Refining a minibinder against a helix-turn-helix protein

The target was a helix-turn-helix domain-containing protein from Lactobacillaceae, or possibly one domain of it. Its site was a largely helical surface, with aromatic and aliphatic side chains bordered by polar and charged ones.

Target sequence: MSKLLELKIRNYEKIIHDHNRANKHFYDELLALVRQCEGRYKSVDKAPDDSPEWQAIVLKRTEQPVLSFRSRKMGDMSAHEAAEIRHEVVELYNRGYPTATIAHILGIIVSTASSTIANYRHQISSQNTVQSHERTRQLGANK

Starting binder, 94 residues: MEFFEYIFERFRYQSGSRRYVFKLFRKALEDGDFEPFFDYLRDMGGKSAIVAIFFILSFLQEESSSSPGGSDPKQSRLSRFKKQLAEKLRDLEQ

Structure prediction before any mutation:
């Protein structure tokens, strides 16, 4: 695995780690607001729509962290860049990464990662078919 | 699933109906079938359902990115579930 691909993986992991930390903080704040509402009204269902406690919960939802990833189309890349990306897709696929994760690590559209994997799997399937035909021919020659 | 386990550690301190909804959600994730969860959610209403959905959506903004071996069929079902849940939330807020 290239040093550049390792950097891409580490950057992806940092983005996920930072998001998870922000989301834990958001969850704790939301839970605290819910408990304040329950402390006053015994149930959020009993809180008036215009109560400060309910309105704080509604407003807190707008502060929910959002995870997003930038992506590029392969058509916006040089032939060298595109070939390198296809190699990296296959490398990550063989390591067991899900298709969406591969796309996020590499900064490409999910459908591009999916089609690259499909082409790779077809190539492997064709190689296995050739090996099967080779074995069959050998067995037939002994008859 | 680190964030998922973090959220579920908090479930046991929520009210009974919200705790039960999270139990159904956890089972739906394990089974890969969310219909029993949505069946129960239809009988919930009001602010309790909205709050439960807020906590679940907070979790569902997470990708399964920390697990290289994630299931593609499971991810497709989860994406569909996120969409359905967001639609239910909009309906409840009217």
């Amino acid at each position: 695995m290239s040093k550049l691909l390792e950097l891409k993986i580490r950057n992806y992991e940092k983005i996920i780690h930072d998001h998870n930390r922000a989301n834990k903080h958001f969850y704790d704040e939301l839970l605290a607001l819910v408990r304040q509402c329950e402390g006053r009204y015994k149930s959020v269902d009993k809180a008036p729509d215009d109560s400060p406690e309910w309105q704080a919960i509604v407003l807190k939802r707008t502060e929910q962290p959002v995870l997003s990833f930038r992506s590029r189309k392969m058509g916006d890349m040089s032939a060298h860049e595109a070939a390198e990306i296809r190699h990296e897709v296959v490398e990550l696929y063989n390591r067991g990464y899900p298709t969406a994760t591969i796309a996020h690590i590499l900064g490409i559209i999910v459908s591009t990662a999916s089609s690259t994997i499909a082409n790779y799997r077809h190539q492997i399937s064709s190689q296995n078919t050739v090996q099967s035909h080779e074995r069959t021919r050998q067995l037939g020659a002994n008859k | 699933m680190e964030f998922f386990e973090y959220i579920f550690e908090r479930f046991r301190y929520q009210s009974g109906s919200r705790r039960y909804v999270f139990k159904l959600f956890r089972k739906a994730l394990e089974d890969g079938d969310f219909e029993p969860f949505f069946d129960y959610l239809r009988d919930m209403g009001g602010k309790s359902a909205i709050v439960a959905i807020f906590f679940i959506l907070s979790f569902l903004q997470e990708e399964s990115s920390s697990s290289p071996g994630g299931s593609d069929p499971k991810q497709s079902r989860l994406s569909r579930f996120k969409k359905q849940l967001a639609e239910k939330l909009r309906d409840l807020e009217q």

All structures and binding outcomes here came from computed predictions of the interface, with nothing measured.

At the start, binder helix 1 lay against the target's K24, Y27 and D28, while helix 4 ran across the target's F26, L30, L31, V34 and W54. Each trial made one or more replacements in the baseline, meaning the best design up to that point.

Trial 1. Applied to the starting design, F8K was predicted to favor binding. Position 8, in binder helix 1, had no consistent contact with the target as either phenylalanine or lysine. Elsewhere, binder P68 gained packing against the target's G96. Lysine generally suits solvent better than phenylalanine does, but the contacts offered no direct explanation for the gain. F8K entered the baseline.

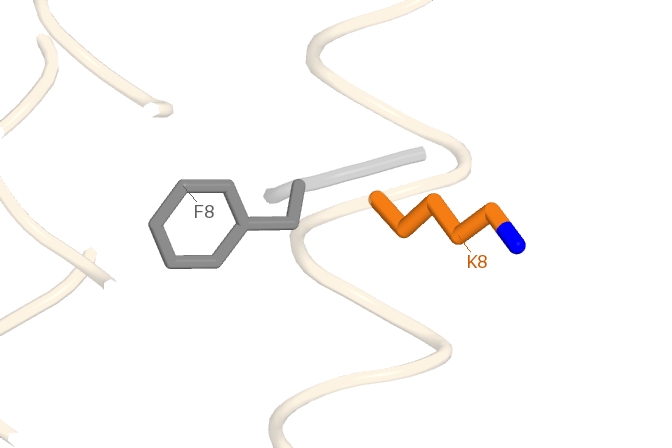
F8K, with the old side chain gray and the new one orange; target residues, blue in these close-ups, are too distant to appear here. The close-ups each come from a single predicted structure, whose polar contacts are dashed; the discussion ignores those that don't recur across predictions.

Trial 2. The thing to know about Q14S with G69F is that the pair weakened the predicted interaction. Binder Q14, in the loop after helix 1, had hydrogen-bonded to the target's Y27, and the shorter serine made no lasting contact. In another loop, binder G69 lost its backbone hydrogen bond to the target's G96 on becoming phenylalanine. Binder K47 and P68 also lost contacts. Either replacement could have been responsible, and neither was kept.

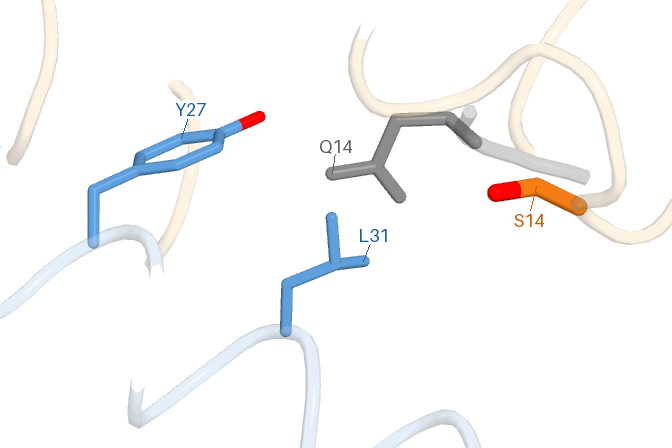
Q14S beside the target's Y27 and L31.

Trial 3. E62Q versus the baseline came out far worse in predicted binding. Binder E62, in the loop after helix 4, had packed against the target's N20 and hydrogen-bonded to N23. With glutamine, the complex could not be modelled reliably. Glutamine removes the charge but preserves the size and can still form hydrogen bonds, so the old contacts did not account for so large a drop. The baseline stood.

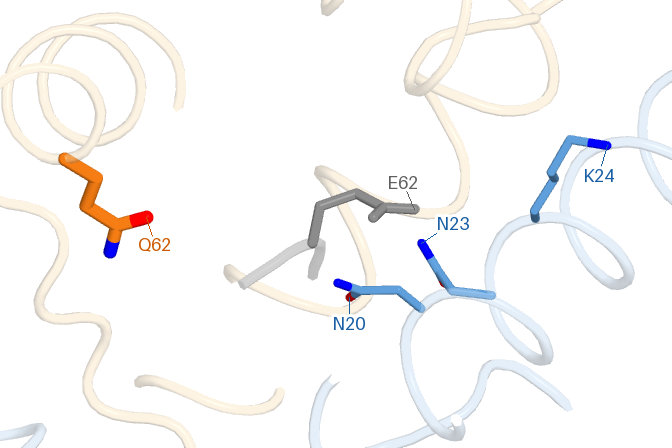
E62Q laid onto the baseline's pose, near the target's N20, N23 and K24.

Trial 4. Made together, Y6H, R10A and F59W were predicted to disfavor binding strongly. In binder helix 1, Y6 had only grazed the target's K24, whereas R10 had packed against K24 and Y27 and formed a salt bridge with D28. Binder F59, in helix 4, had no regular contact. No dependable pose emerged. Alanine offers neither arginine's reach nor its charge, making R10A a plausible but unproven cause. The set was discarded.

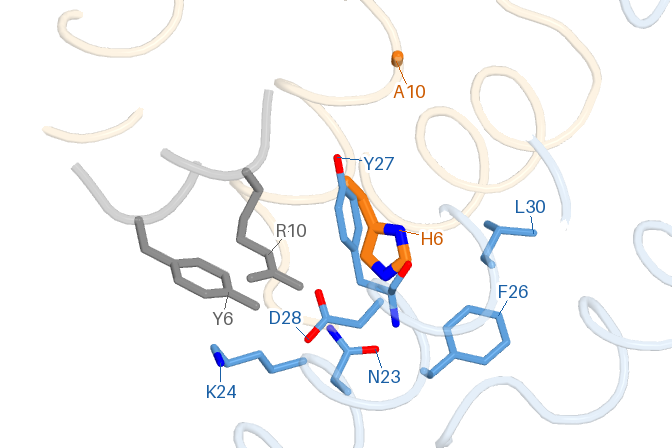
R10A and Y6H laid onto the baseline's pose, near the target's K24, Y27 and D28.

Trial 5. Y13F with K47L greatly weakened the modelled interaction. Binder Y13, in helix 1, had made a backbone hydrogen bond with the target's R35. Binder K47, in helix 4, had packed against the target's V44, D49 and W54, hydrogen-bonded with D45 and A47, and paired its charge with D49. The variant's placement was uncertain. Leucine lacks lysine's charged tip, which may have mattered beside this acidic loop, although the hydroxyl lost at binder position 13 could also have contributed. Neither was retained.

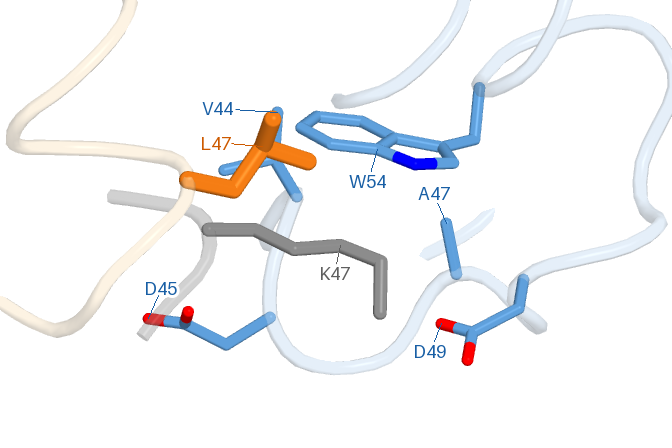
K47L laid onto the baseline's pose, among the target's V44, D45, A47, D49 and W54.

Trial 6. For R10Y, K47E and S64G, the binding prediction was far worse than for the baseline. Binder R10 and K47 had formed salt bridges with the target's D28 and D49, respectively, while binder loop residue S64 had merely brushed the target's I16. No trustworthy pose was found. Both positive charges were gone, and glutamate would be expected to repel the target's D45 and D49, so poor charge matching was a reasonable inference. All three were dropped.

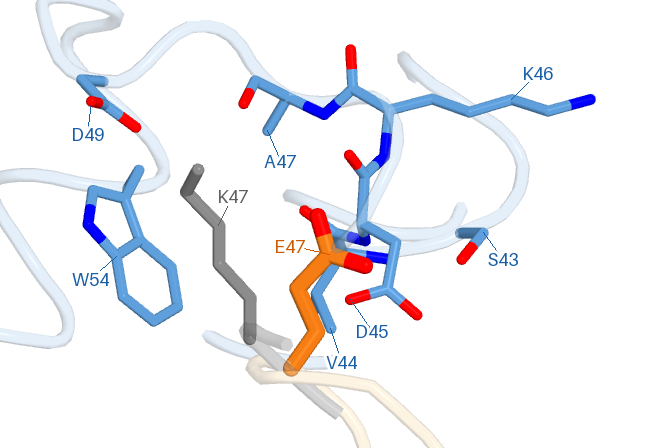
K47E laid onto the baseline's pose, near the target's V44, D45, D49 and W54.

Trial 7. Applied to the baseline, G69K was predicted to be roughly binding-neutral. The binder's loop glycine had shared a backbone hydrogen bond with the target's G96, whereas lysine only skimmed the target's P98. That bond therefore appeared dispensable, which pointed tentatively toward Q14S in trial 2, though phenylalanine at position 69 might have carried its own cost. G69K was not adopted.

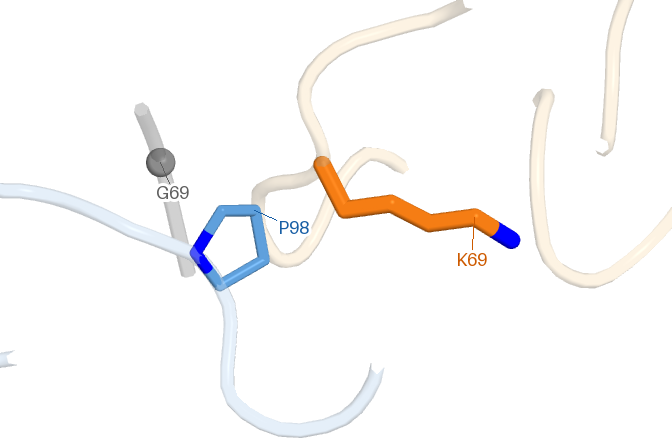
G69K near the target's P98, with the old binder laid onto the new pose.

Trial 8. The combination of Y6E, R18Y and S48H weakened the predicted interaction. Binder E6 gained a salt bridge with the target's K24. Binder H48, in helix 4, kept serine's hydrogen bonds to the target's D45 and added packing against V44 and D45. In helix 2, however, binder R18 gave up its salt bridge with the target's E38, and tyrosine made only glancing contact. Binder V51 and E63 also lost contacts. The losses apparently outweighed the additions, and the baseline was unchanged.

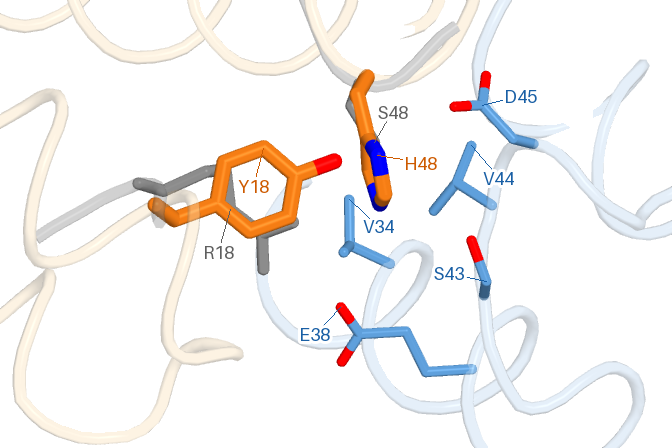
S48H and R18Y near the target's E38, V44 and D45.

Trial 9. Against the baseline, S15K with F55V was computed to bind far worse. Binder S15, in a loop, had been in marginal contact with the target's E38. Binder F55, in helix 4, had nestled against the target's Y27, L30, L31 and V34. The variant could not be placed with confidence. Valine is hydrophobic but probably too small to cover that patch, although this trial did not separate its effect from that of S15K. Both were set aside.

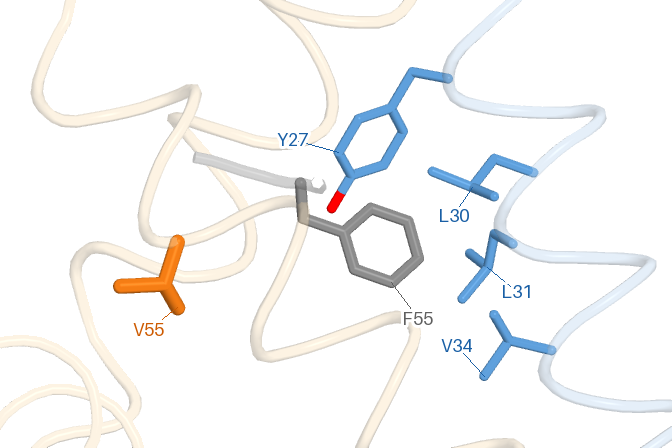
F55V laid onto the baseline's pose, facing the target's Y27, L30, L31 and V34.

Trial 10. Introduced together, R10A and Y13I were predicted to disfavor binding heavily. These binder helix 1 positions had supplied the salt bridge to the target's D28 and the backbone hydrogen bond with R35, and the variant had no reliable pose. Every replacement of R10 had now accompanied a steep decline, consistent with a need for arginine, but none had been made alone. The baseline remained.

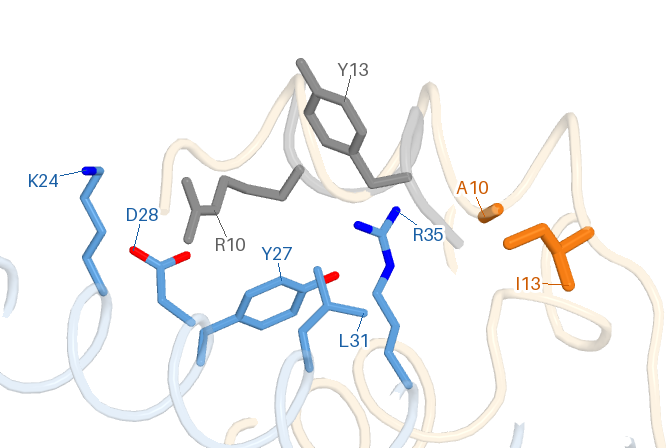
Y13I and R10A laid onto the baseline's pose, near the target's Y27, D28, L31 and R35.

Trial 11. The thing to know about F55K is that it sharply weakened the predicted interaction. The binder's phenylalanine had covered the target's Y27, L30, L31 and V34, and with lysine no convincing pose remained. This single replacement isolated the position's importance. Together with trial 9, it suggested that the patch needed a broad nonpolar surface, which neither a small valine nor a slender, charged lysine provides. F55 stayed.

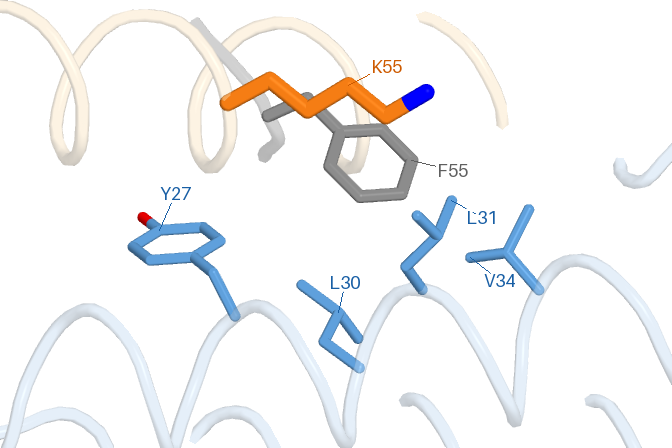
F55K beside the target's Y27, L30, L31 and V34.

Trial 12. F11Y, V51A and F54H, compared with the baseline, gave far worse predicted binding. Binder F11, in helix 1, had rested against the target's Y27. In helix 4, binder V51 had packed against the target's V34, V44 and W54, and binder F54 against the target's L30, I57 and R61. The variant's pose was unresolved. Alanine may have left a hydrophobic gap, but the added hydroxyl or the histidine could also have been at fault. None was carried forward.

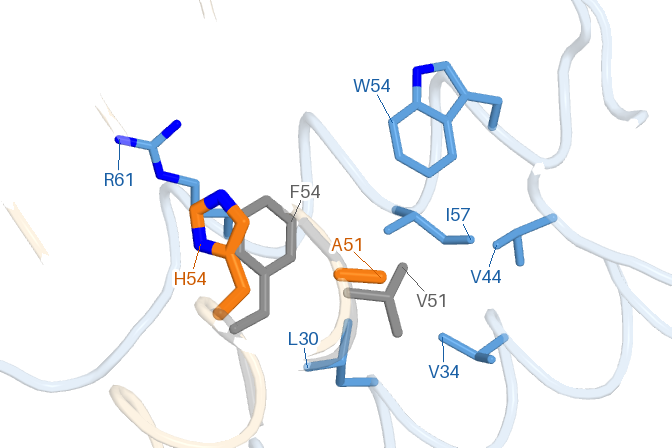
F54H and V51A laid onto the baseline's pose, near the target's L30, V34, V44, W54, I57 and R61.

Trial 13. Applied to the baseline, K47Y, E63H and P68L were predicted to disfavor binding markedly. Besides binder K47's network around the target's D49, the replacements affected binder loop residues E63, which had touched the target's I16, N20 and L67, and P68, which had packed against the target's G96 and Y97. No credible pose resulted. Like leucine and glutamate, tyrosine could not supply the positive charge at position 47, a possible common cause. The set was rejected.

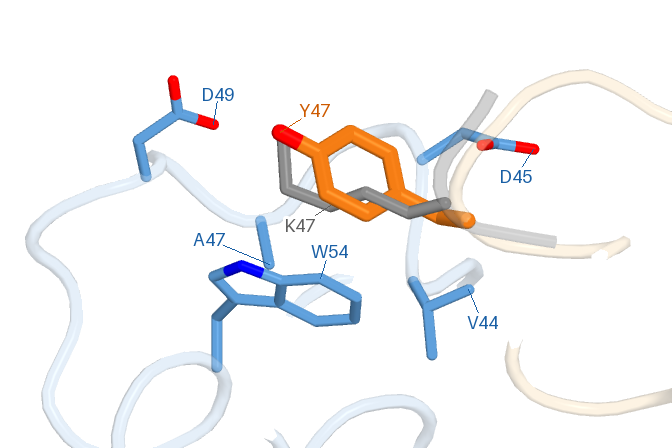
K47Y laid onto the baseline's pose, near the target's V44, D45, A47, D49 and W54.

Trial 14. F11L with F54Q strengthened the modelled interaction. Binder L11 lost phenylalanine's packing against the target's Y27. Binder Q54 lost the target's I57 but kept packing against L30 and R61, reached F26, and hydrogen-bonded to R61 and Q64. Binder I50 gained contact with the target's R61, while binder V51 lost the target's V44. Glutamine plausibly suited this border between nonpolar and polar surface, with a flexible reach that histidine lacks, though neither replacement was tested alone. Both joined the baseline.

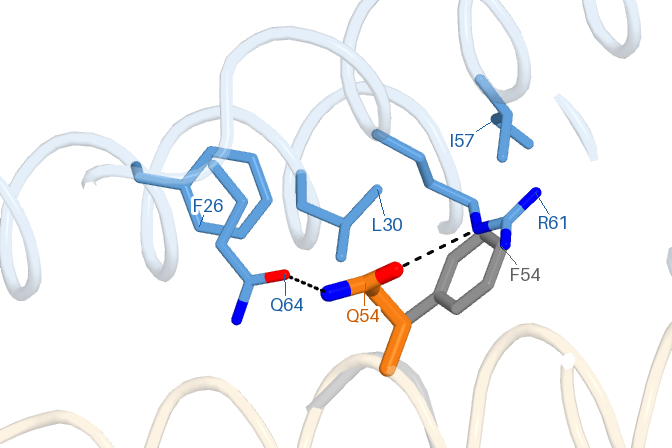
F54Q among the target's F26, L30, I57, R61 and Q64.

Trial 15. Y13D with R18S fell far below the new baseline in predicted binding. Binder D13 preserved the backbone hydrogen bond with the target's R35, but binder S18 had no stable contact, and the salt bridge to the target's E38 disappeared. As in trial 8, losing that charge pair may have hurt, and aspartate may also have been a poor substitute for an aromatic ring near the target's L31. Neither was kept.

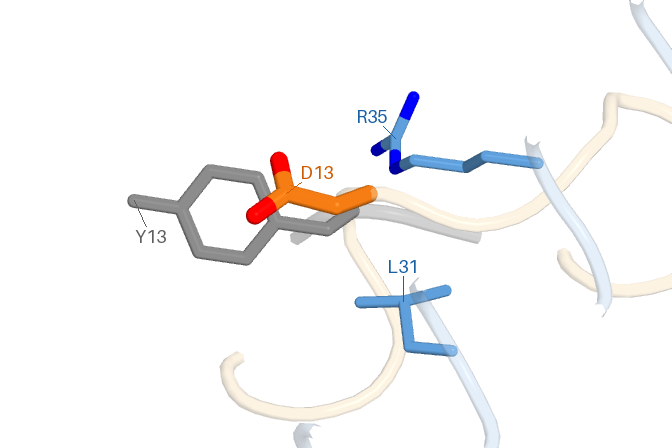
Y13D near the target's L31 and R35.

Trial 16. Applied together, Q61N, E62Q and P68V were predicted to favor binding. At the end of helix 4, binder N61 retained a backbone hydrogen bond with the target's H19, added hydrogen bonds to N23 and the backbone of P65, and packed against N23 and Q64. Binder Q62 exchanged glutamate's salt bridge with the target's K24 in this baseline for a hydrogen bond to N23. Binder position 68 had no persistent contact before or after. Binder F3 and Y6 gained packing against the target's K24, and Y6 a hydrogen bond to D28, while binder S58 lost one to the target's N23. The richer amide network may explain the gain. Since E62Q alone had fared so poorly in trial 3, its effect seemed to depend on the surrounding sequence. All three entered the baseline.

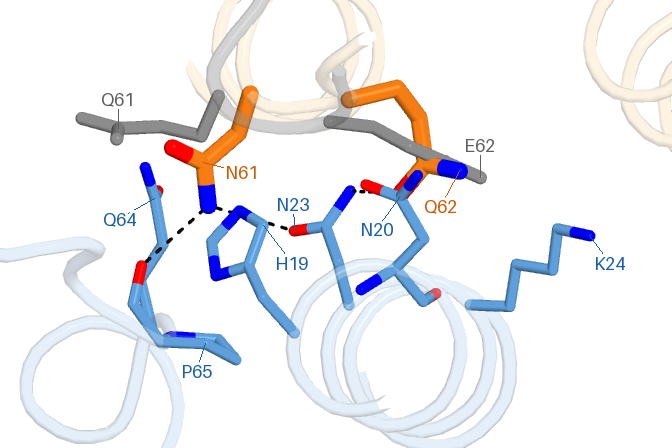
Q61N and E62Q near the target's H19, N20, N23, K24, Q64 and P65.

Trial 17. The thing to know about Y6L, S48D and L89I is that together they weakened the predicted interaction. Binder L6 lost tyrosine's contacts with the target's K24 and D28. Binder D48 kept a backbone hydrogen bond with the target's D45 but put two negative charges close together. In helix 5, binder I89 only grazed the target's R61, where leucine had packed. Binder F3 and I7 lost packing too, and R10 its salt bridge. Repulsion and a loosened helix 1 were both plausible causes, and the set was discarded.

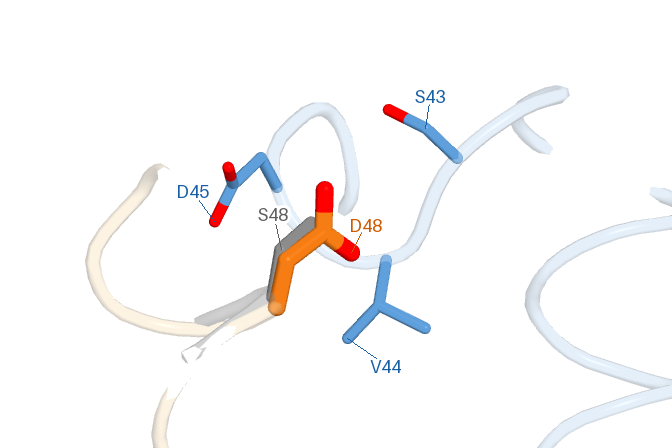
S48D beside the target's S43, V44 and D45.

The best design overall came from trial 16 and carried F8K, F11L, F54Q, Q61N, E62Q and P68V. It was predicted to bind far better than the starting design, with a confidently modelled interface.

Final binder: MEFFEYIKERLRYQSGSRRYVFKLFRKALEDGDFEPFFDYLRDMGGKSAIVAIQFILSFLNQESSSSVGGSDPKQSRLSRFKKQLAEKLRDLEQ

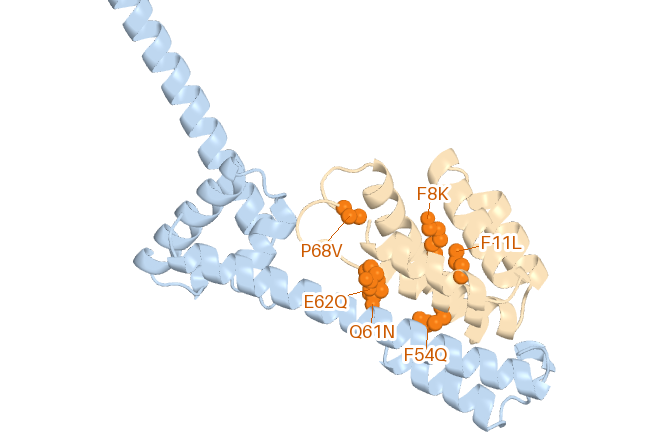
The final complex, with the target pale blue, the binder pale orange and the side chains that differ from the start as orange spheres.

The predictions favored a hydrophobic center, most clearly a large nonpolar ring at binder position 55 against the target's Y27, L30, L31 and V34, with binder V51 alongside on the target's V34 and W54. Around it, they favored positive side chains at binder positions 10, 18 and 47, facing the target's D28, E38 and D49, although those positions were only changed in combination.

At the polar margins, the favored design placed amides at binder position 14 for the target's Y27, position 54 for R61 and Q64, and positions 61 and 62 for N23. It also kept binder tyrosines at 6 and 13, against the target's K24 and R35, and a serine at binder position 48 bonded to the target's D45. The predictions argued against shrinking or charging binder F55, removing the salt bridges to the acidic rim, placing acids beside the target's D45 and D49, and assuming that a replacement behaves alike in every sequence.